Scientist: The target is a bacterial class III-fold aminotransferase, a pyridoxal phosphate-dependent enzyme, possibly just one domain of it: MDSVHVGGIGGTFGGNPVACAAALSVLDIMEDEKLPQRAIQIGEKINTMVKGIMNSCPWISGIRGLGAMQGIVIIDKDHEPDKEHTSRIHQYALENGLIMITAGTDGNVIRTLMPLTIRDNELDQSLEILSNALRVP

The starting design is a 71-residue minibinder: SAEGHRRMRRRYRPASDRALREADQEVRELRRAGRDRDADELEDFVRDARALAEVNLAGMQRLVEEAERNQ

How does it sit?

Colleague: All structures and binding effects here are computed, not measured. The binder's first helix lies along a target helix, touching V18, I29 and M30 and forming salt bridges with D32 and E33. Its second helix crosses the target's strand residues M69, I101 and R111, then follows the loop from L113 to R119.

Scientist: Would the R18K variant be a stronger or a weaker candidate for binding?

Colleague: Neither; it is predicted to be equivalent. On the first helix, R18 only grazes the target's I29, and lysine makes no lasting contact, so little seems at stake. The start remains the baseline.

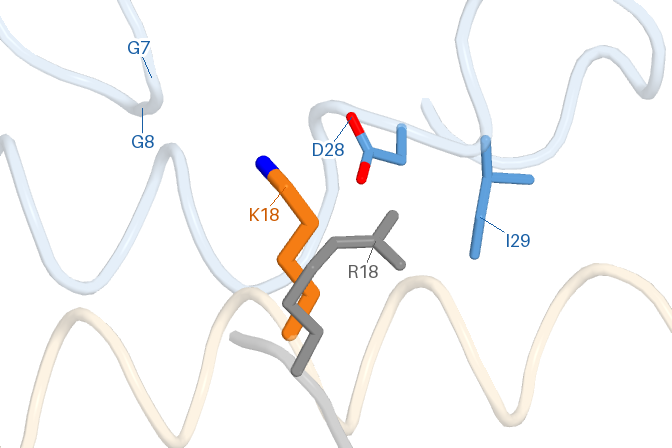
R18K near the target's D28 and I29, with the old side chain gray, the new one orange and target residues blue. Dashes in these pictures mark polar contacts in a single prediction; the text follows the consensus of the predictions, so the two can differ.

Scientist: After D48S, on the second helix, how well does this binder bind?

Colleague: Far better, by prediction, and this becomes the baseline. Aspartate lies against the target's I101 and forms a salt bridge with R111. Serine hydrogen-bonds to R111 instead and touches M69, while the binder's D44 and A51 gain contact with the target's A103 and L113. A small, neutral residue may let the helix settle closer without burying a charge.

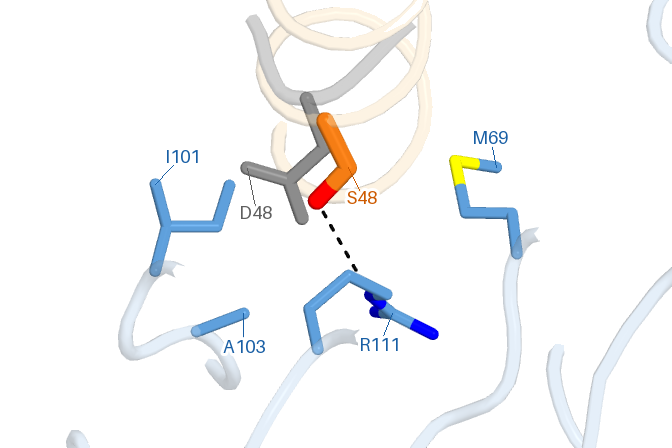
D48S among the target's M69, I101, A103 and R111.

Scientist: Does N56F compromise binding relative to the baseline?

Colleague: Yes, the predicted loss is large. Asparagine rests against the target's L116 and hydrogen-bonds to its backbone. Phenylalanine cannot make that bond and may be too bulky. The variant has no reliable placement on the target, and we keep asparagine.

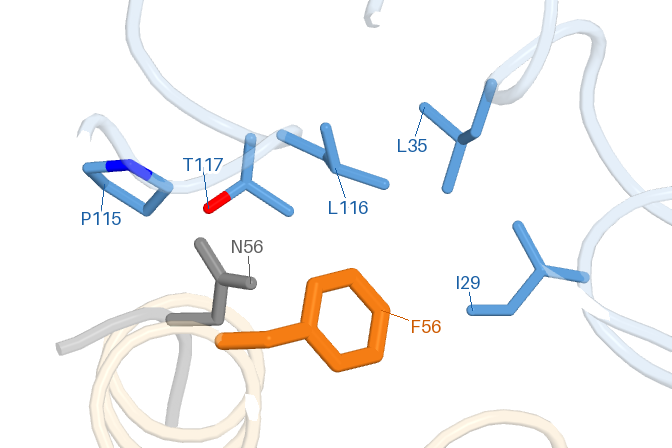
N56F beside the target's P115, L116 and T117.

Scientist: Is F45Y likely to hurt the interaction?

Colleague: No, the predicted interaction stays about the same. Phenylalanine touches the target's F13, A23 and M69, whereas tyrosine keeps only M69. The binder shifts, and its L42 leaves the target's A19. Those contacts may be dispensable, but with no gain, F45 stays.

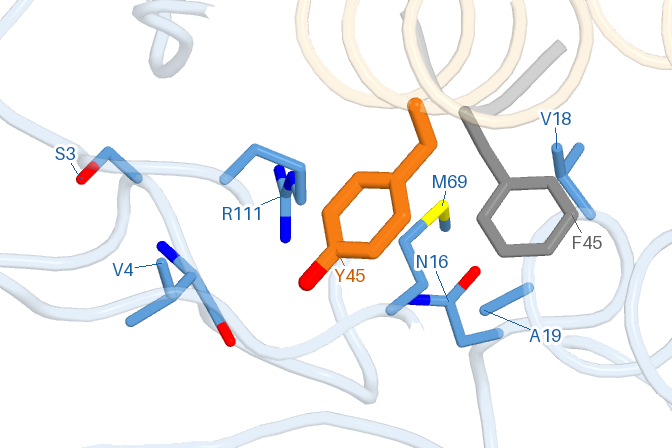
F45Y with the target's V18, A19, M69 and R111.

Scientist: If you tried M8L, what outcome would you anticipate?

Colleague: Essentially no change in predicted binding. Both hydrophobic side chains reach from the first helix to the target's L35, and leucine also meets E33. Either seems adequate, so methionine remains.

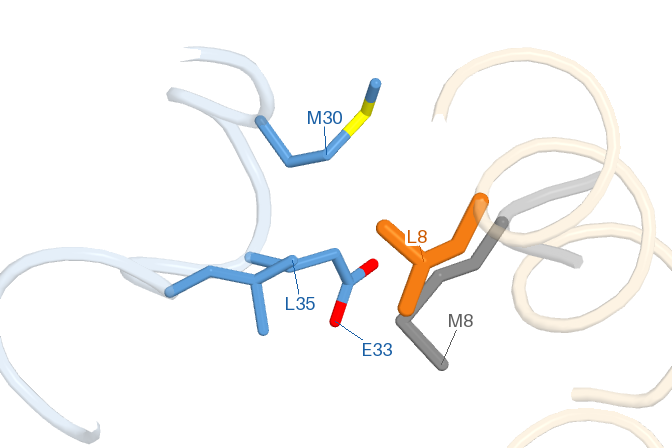
M8L near the target's M30, E33 and L35.

Scientist: Would D38S make a stronger or a weaker candidate?

Colleague: Neither, according to the model. This second-helix position has no persistent target contact as aspartate or serine, which probably explains why its charge matters little. The baseline is unchanged.

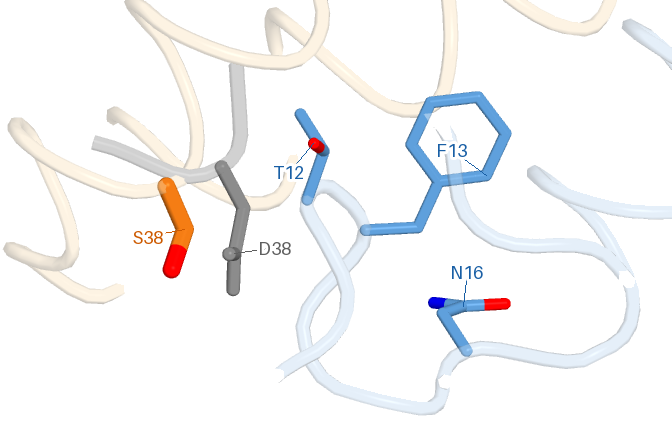
D38S with the target's T12, F13 and N16.

Scientist: How well does the binder bind after A49T?

Colleague: About as well as before, the prediction suggests. Alanine sits against the target's M69, while the larger, branched threonine only brushes it. The binder moves, perhaps to make room, and its L42 and F45 lose the target's A19 and A23, respectively. We keep alanine.

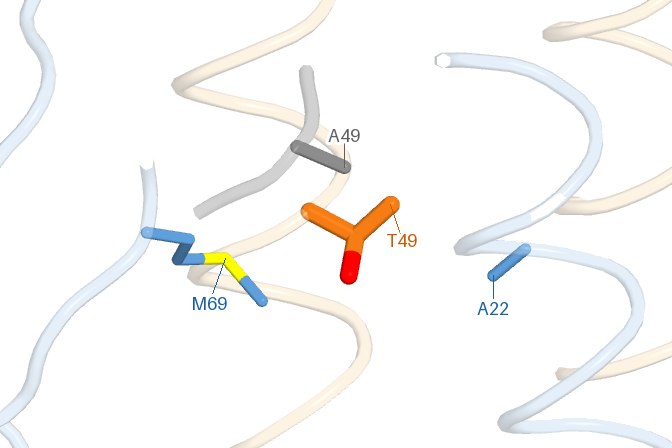
A49T beside the target's A22 and M69.

Scientist: Does R11Y/E26Y/E41A/V55G compromise binding?

Colleague: Yes, severely in the model, so it is dropped. In the baseline, R11 forms a salt bridge with the target's D32, E26 touches V18, E41 grazes T12, and V55 rests on P115. The variant cannot be placed with confidence. Losing a charge pair could matter, as could trading valine for helix-weakening glycine, but no single replacement can be blamed.

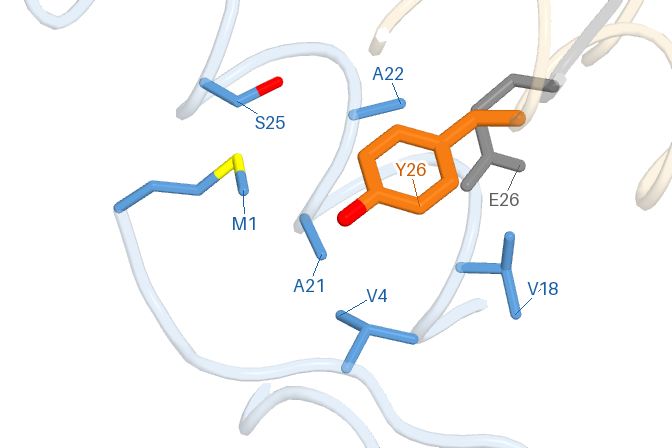
E26Y, one of this variant's replacements, near the target's V18, A21, A22 and S25.

Scientist: Is A23G/Q25R/E41R/L52Y likely to hurt the interaction?

Colleague: No, it is predicted to help, and becomes the baseline. Tyrosine at 52 keeps leucine's contacts with the target's M69 and L113, and adds M114, including a hydrogen bond to its backbone. A ring with a polar tip plausibly suits hydrophobic side chains bordered by exposed backbone.

Position 23 trades a faint contact with the target's A22 for one with V18, position 41 does likewise from T12 to T105, and position 25 stays clear. The binder's F45 swaps the target's A23 for A19, while A49 and A51 lose their hold on M69 and L113. Tyrosine is a tempting explanation, but its effect is not isolated.

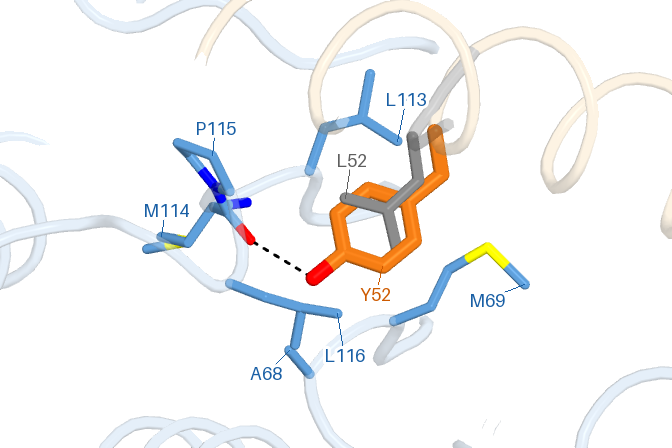
L52Y, one of this variant's replacements, with the target's M69, L113, M114 and L116.

Scientist: What would you anticipate from G23A/R41E/S48D/Y52L?

Colleague: A steep decline in predicted binding, so the baseline stands. This restores the starting sequence except for R25. Position 48 regains its salt bridge with the target's R111, position 52 loses M114, and positions 23 and 41 remain marginal. As the binder shifts, its Y12 gains the target's I29, but its A19 loses A22, and its D44 loses A103 and a hydrogen bond to G104's backbone. That fits the earlier preference for serine at 48, though the replacements cannot be separated here.

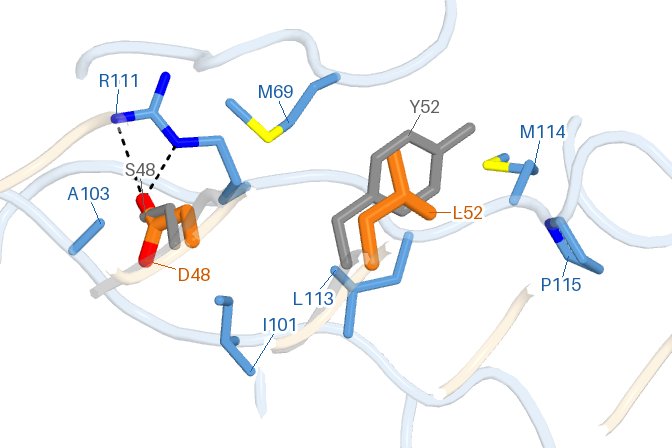
S48D/Y52L, part of this variant, with the target's M69, R111, L113 and M114.

Scientist: Would the G59A variant be a stronger or a weaker candidate?

Colleague: Stronger, the model indicates, making it the baseline. Glycine merely skims the target's T117, whereas alanine's methyl group nestles against P115. The binder's M8 also reaches T117, although F45 loses the target's A19. Alanine probably fills a small gap, and it may steady the second helix too.

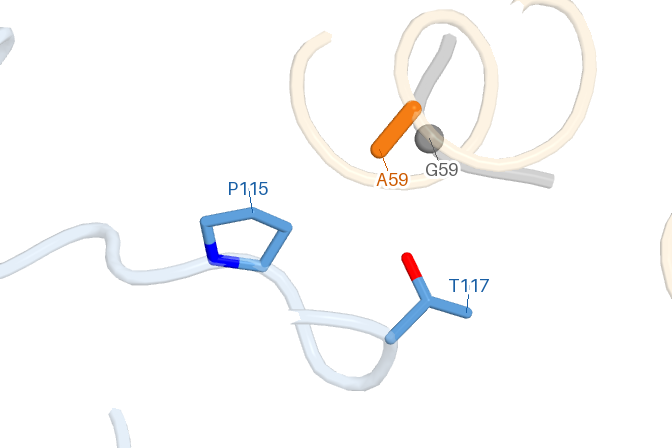
G59A beside the target's P115 and T117.

Scientist: After N56W, how well does it bind?

Colleague: Much less well, by prediction, so asparagine stays. No dependable binding arrangement emerges to replace its contact and backbone hydrogen bond with the target's L116. Tryptophan can donate a hydrogen bond, but its size and geometry are very different. Together with phenylalanine, it suggests this spot cannot accommodate a large ring.

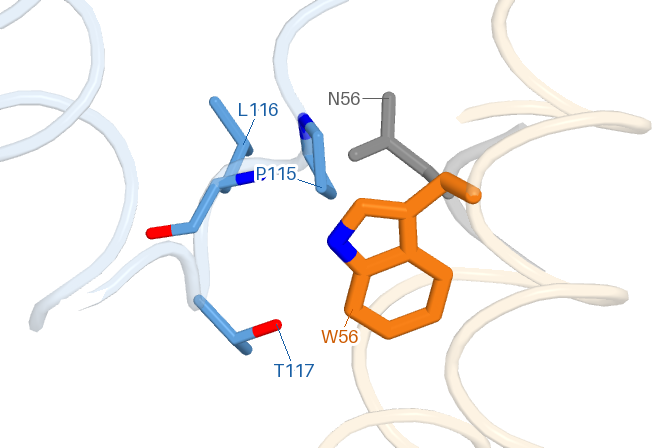
N56W with the target's P115, L116 and T117.

Scientist: Does D40L compromise binding relative to the baseline?

Colleague: No, it roughly matches it in the prediction. Either residue makes only glancing contact with the target's T105, so leucine presumably has little to bury. The binder shifts, bringing its Y12 to the target's I29 and its L42 to V18, without a net benefit. D40 stays.

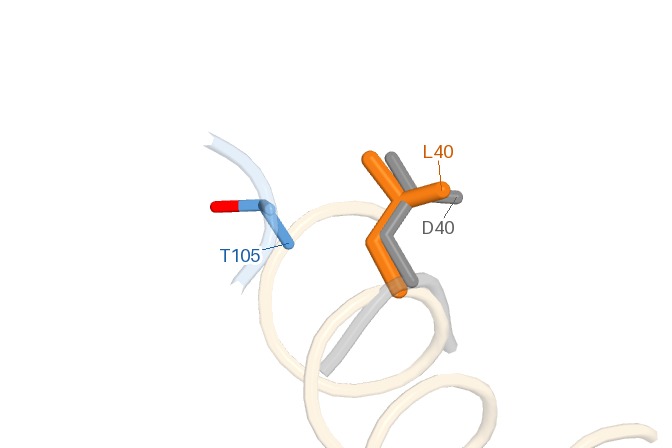
D40L near the target's T105.

Scientist: Is Y12M likely to hurt the interaction?

Colleague: Yes, predicted binding is weaker, and we retain tyrosine. Its ring lies against the target's M30, while methionine just brushes I29. The binder's M8 also loses T117, and R11 loses M30. The broad, rigid ring may help seat this end of the first helix.

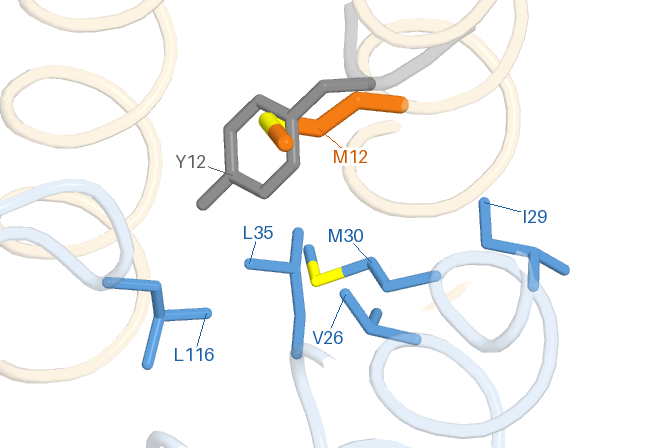
Y12M among the target's V26, I29, M30 and L35.

Scientist: If you tried A15S/R18V/A49D/E66A, what would you expect?

Colleague: A large predicted decline, leaving the baseline in place. Beforehand, A15 sits against the target's I29, which R18 grazes; A49 is just within reach of M69; and E66 forms a salt bridge with R119. Afterwards, the model finds no trustworthy fit. Polar groups beside hydrophobic residues, especially aspartate near M69, could be costly, as could the missing salt bridge. Their separate effects are unknown.

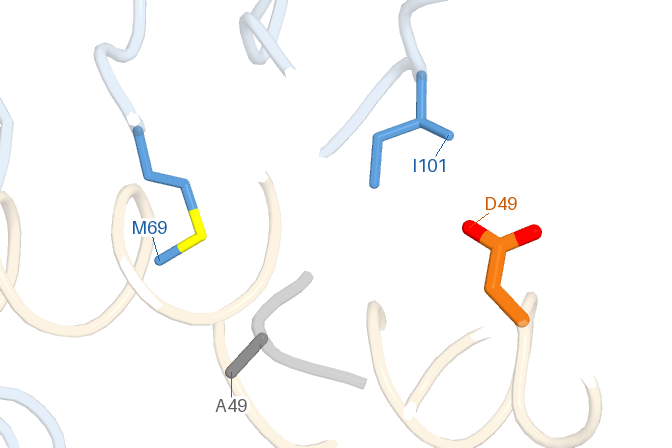
A49D near the target's M69 and I101, with the variant laid onto the earlier design's pose.

Scientist: Would E26D be a stronger or a weaker candidate?

Colleague: Neither; predicted binding is similar. Glutamate touches the target's V18, and the shorter aspartate touches C20 instead. Both keep the negative charge, and the exact partner seems unimportant. Glutamate remains.

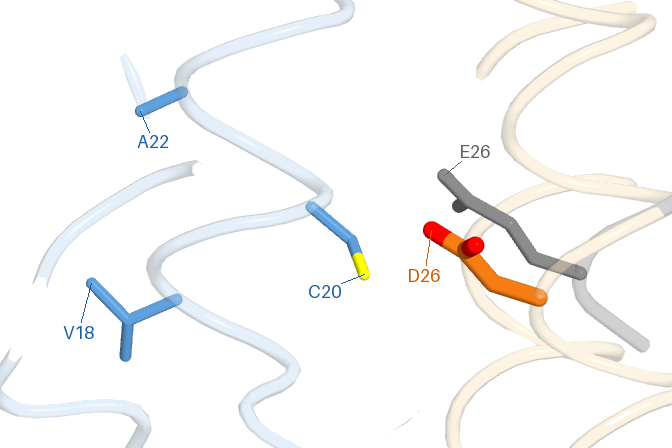
E26D with the target's V18, C20 and A22.

Scientist: Which design comes out best overall?

Colleague: The one carrying A23G/Q25R/E41R/D48S/L52Y/G59A. It is predicted to bind far better than the start, with a confidently modelled interface: SAEGHRRMRRRYRPASDRALREGDREVRELRRAGRDRDADRLEDFVRSARAYAEVNLAAMQRLVEEAERNQ

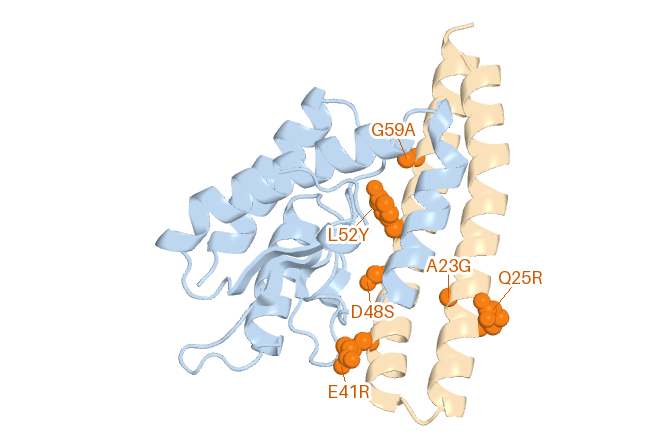
The final complex, with the target pale blue, the binder pale orange and side chains that differ from the start as orange spheres.

Scientist: So what does this target want from a binder?

Colleague: The predictions favor a close-fitting second helix. They prefer small, neutral serine at 48 facing the target's R111, asparagine at 56 bonding to L116's backbone, and alanine at 59 against P115. Tyrosine at 52, covering M69 and L113 and bonding to M114's backbone, belongs to an improved combination but is unproven alone. On the first helix, they favor tyrosine over methionine at 12, against the target's M30.

Supporting hydrophobic contacts come from the binder's M8, A15, F45 and V55, with leucine tolerated at 8 and tyrosine at 45. Its R7 and R11 meet the target's acidic patch at D32 and E33, while its D44 and E66 pair with R111 and R119, though none of these salt bridges is tested alone. Positions 18, 26, 38 and 40 accept the single replacements tried without gain.

The predictions argue against large aromatic rings at 56 and aspartate at 48. Against this target, snug packing and well-placed hydrogen bonds appear to matter more than pairing every available charge.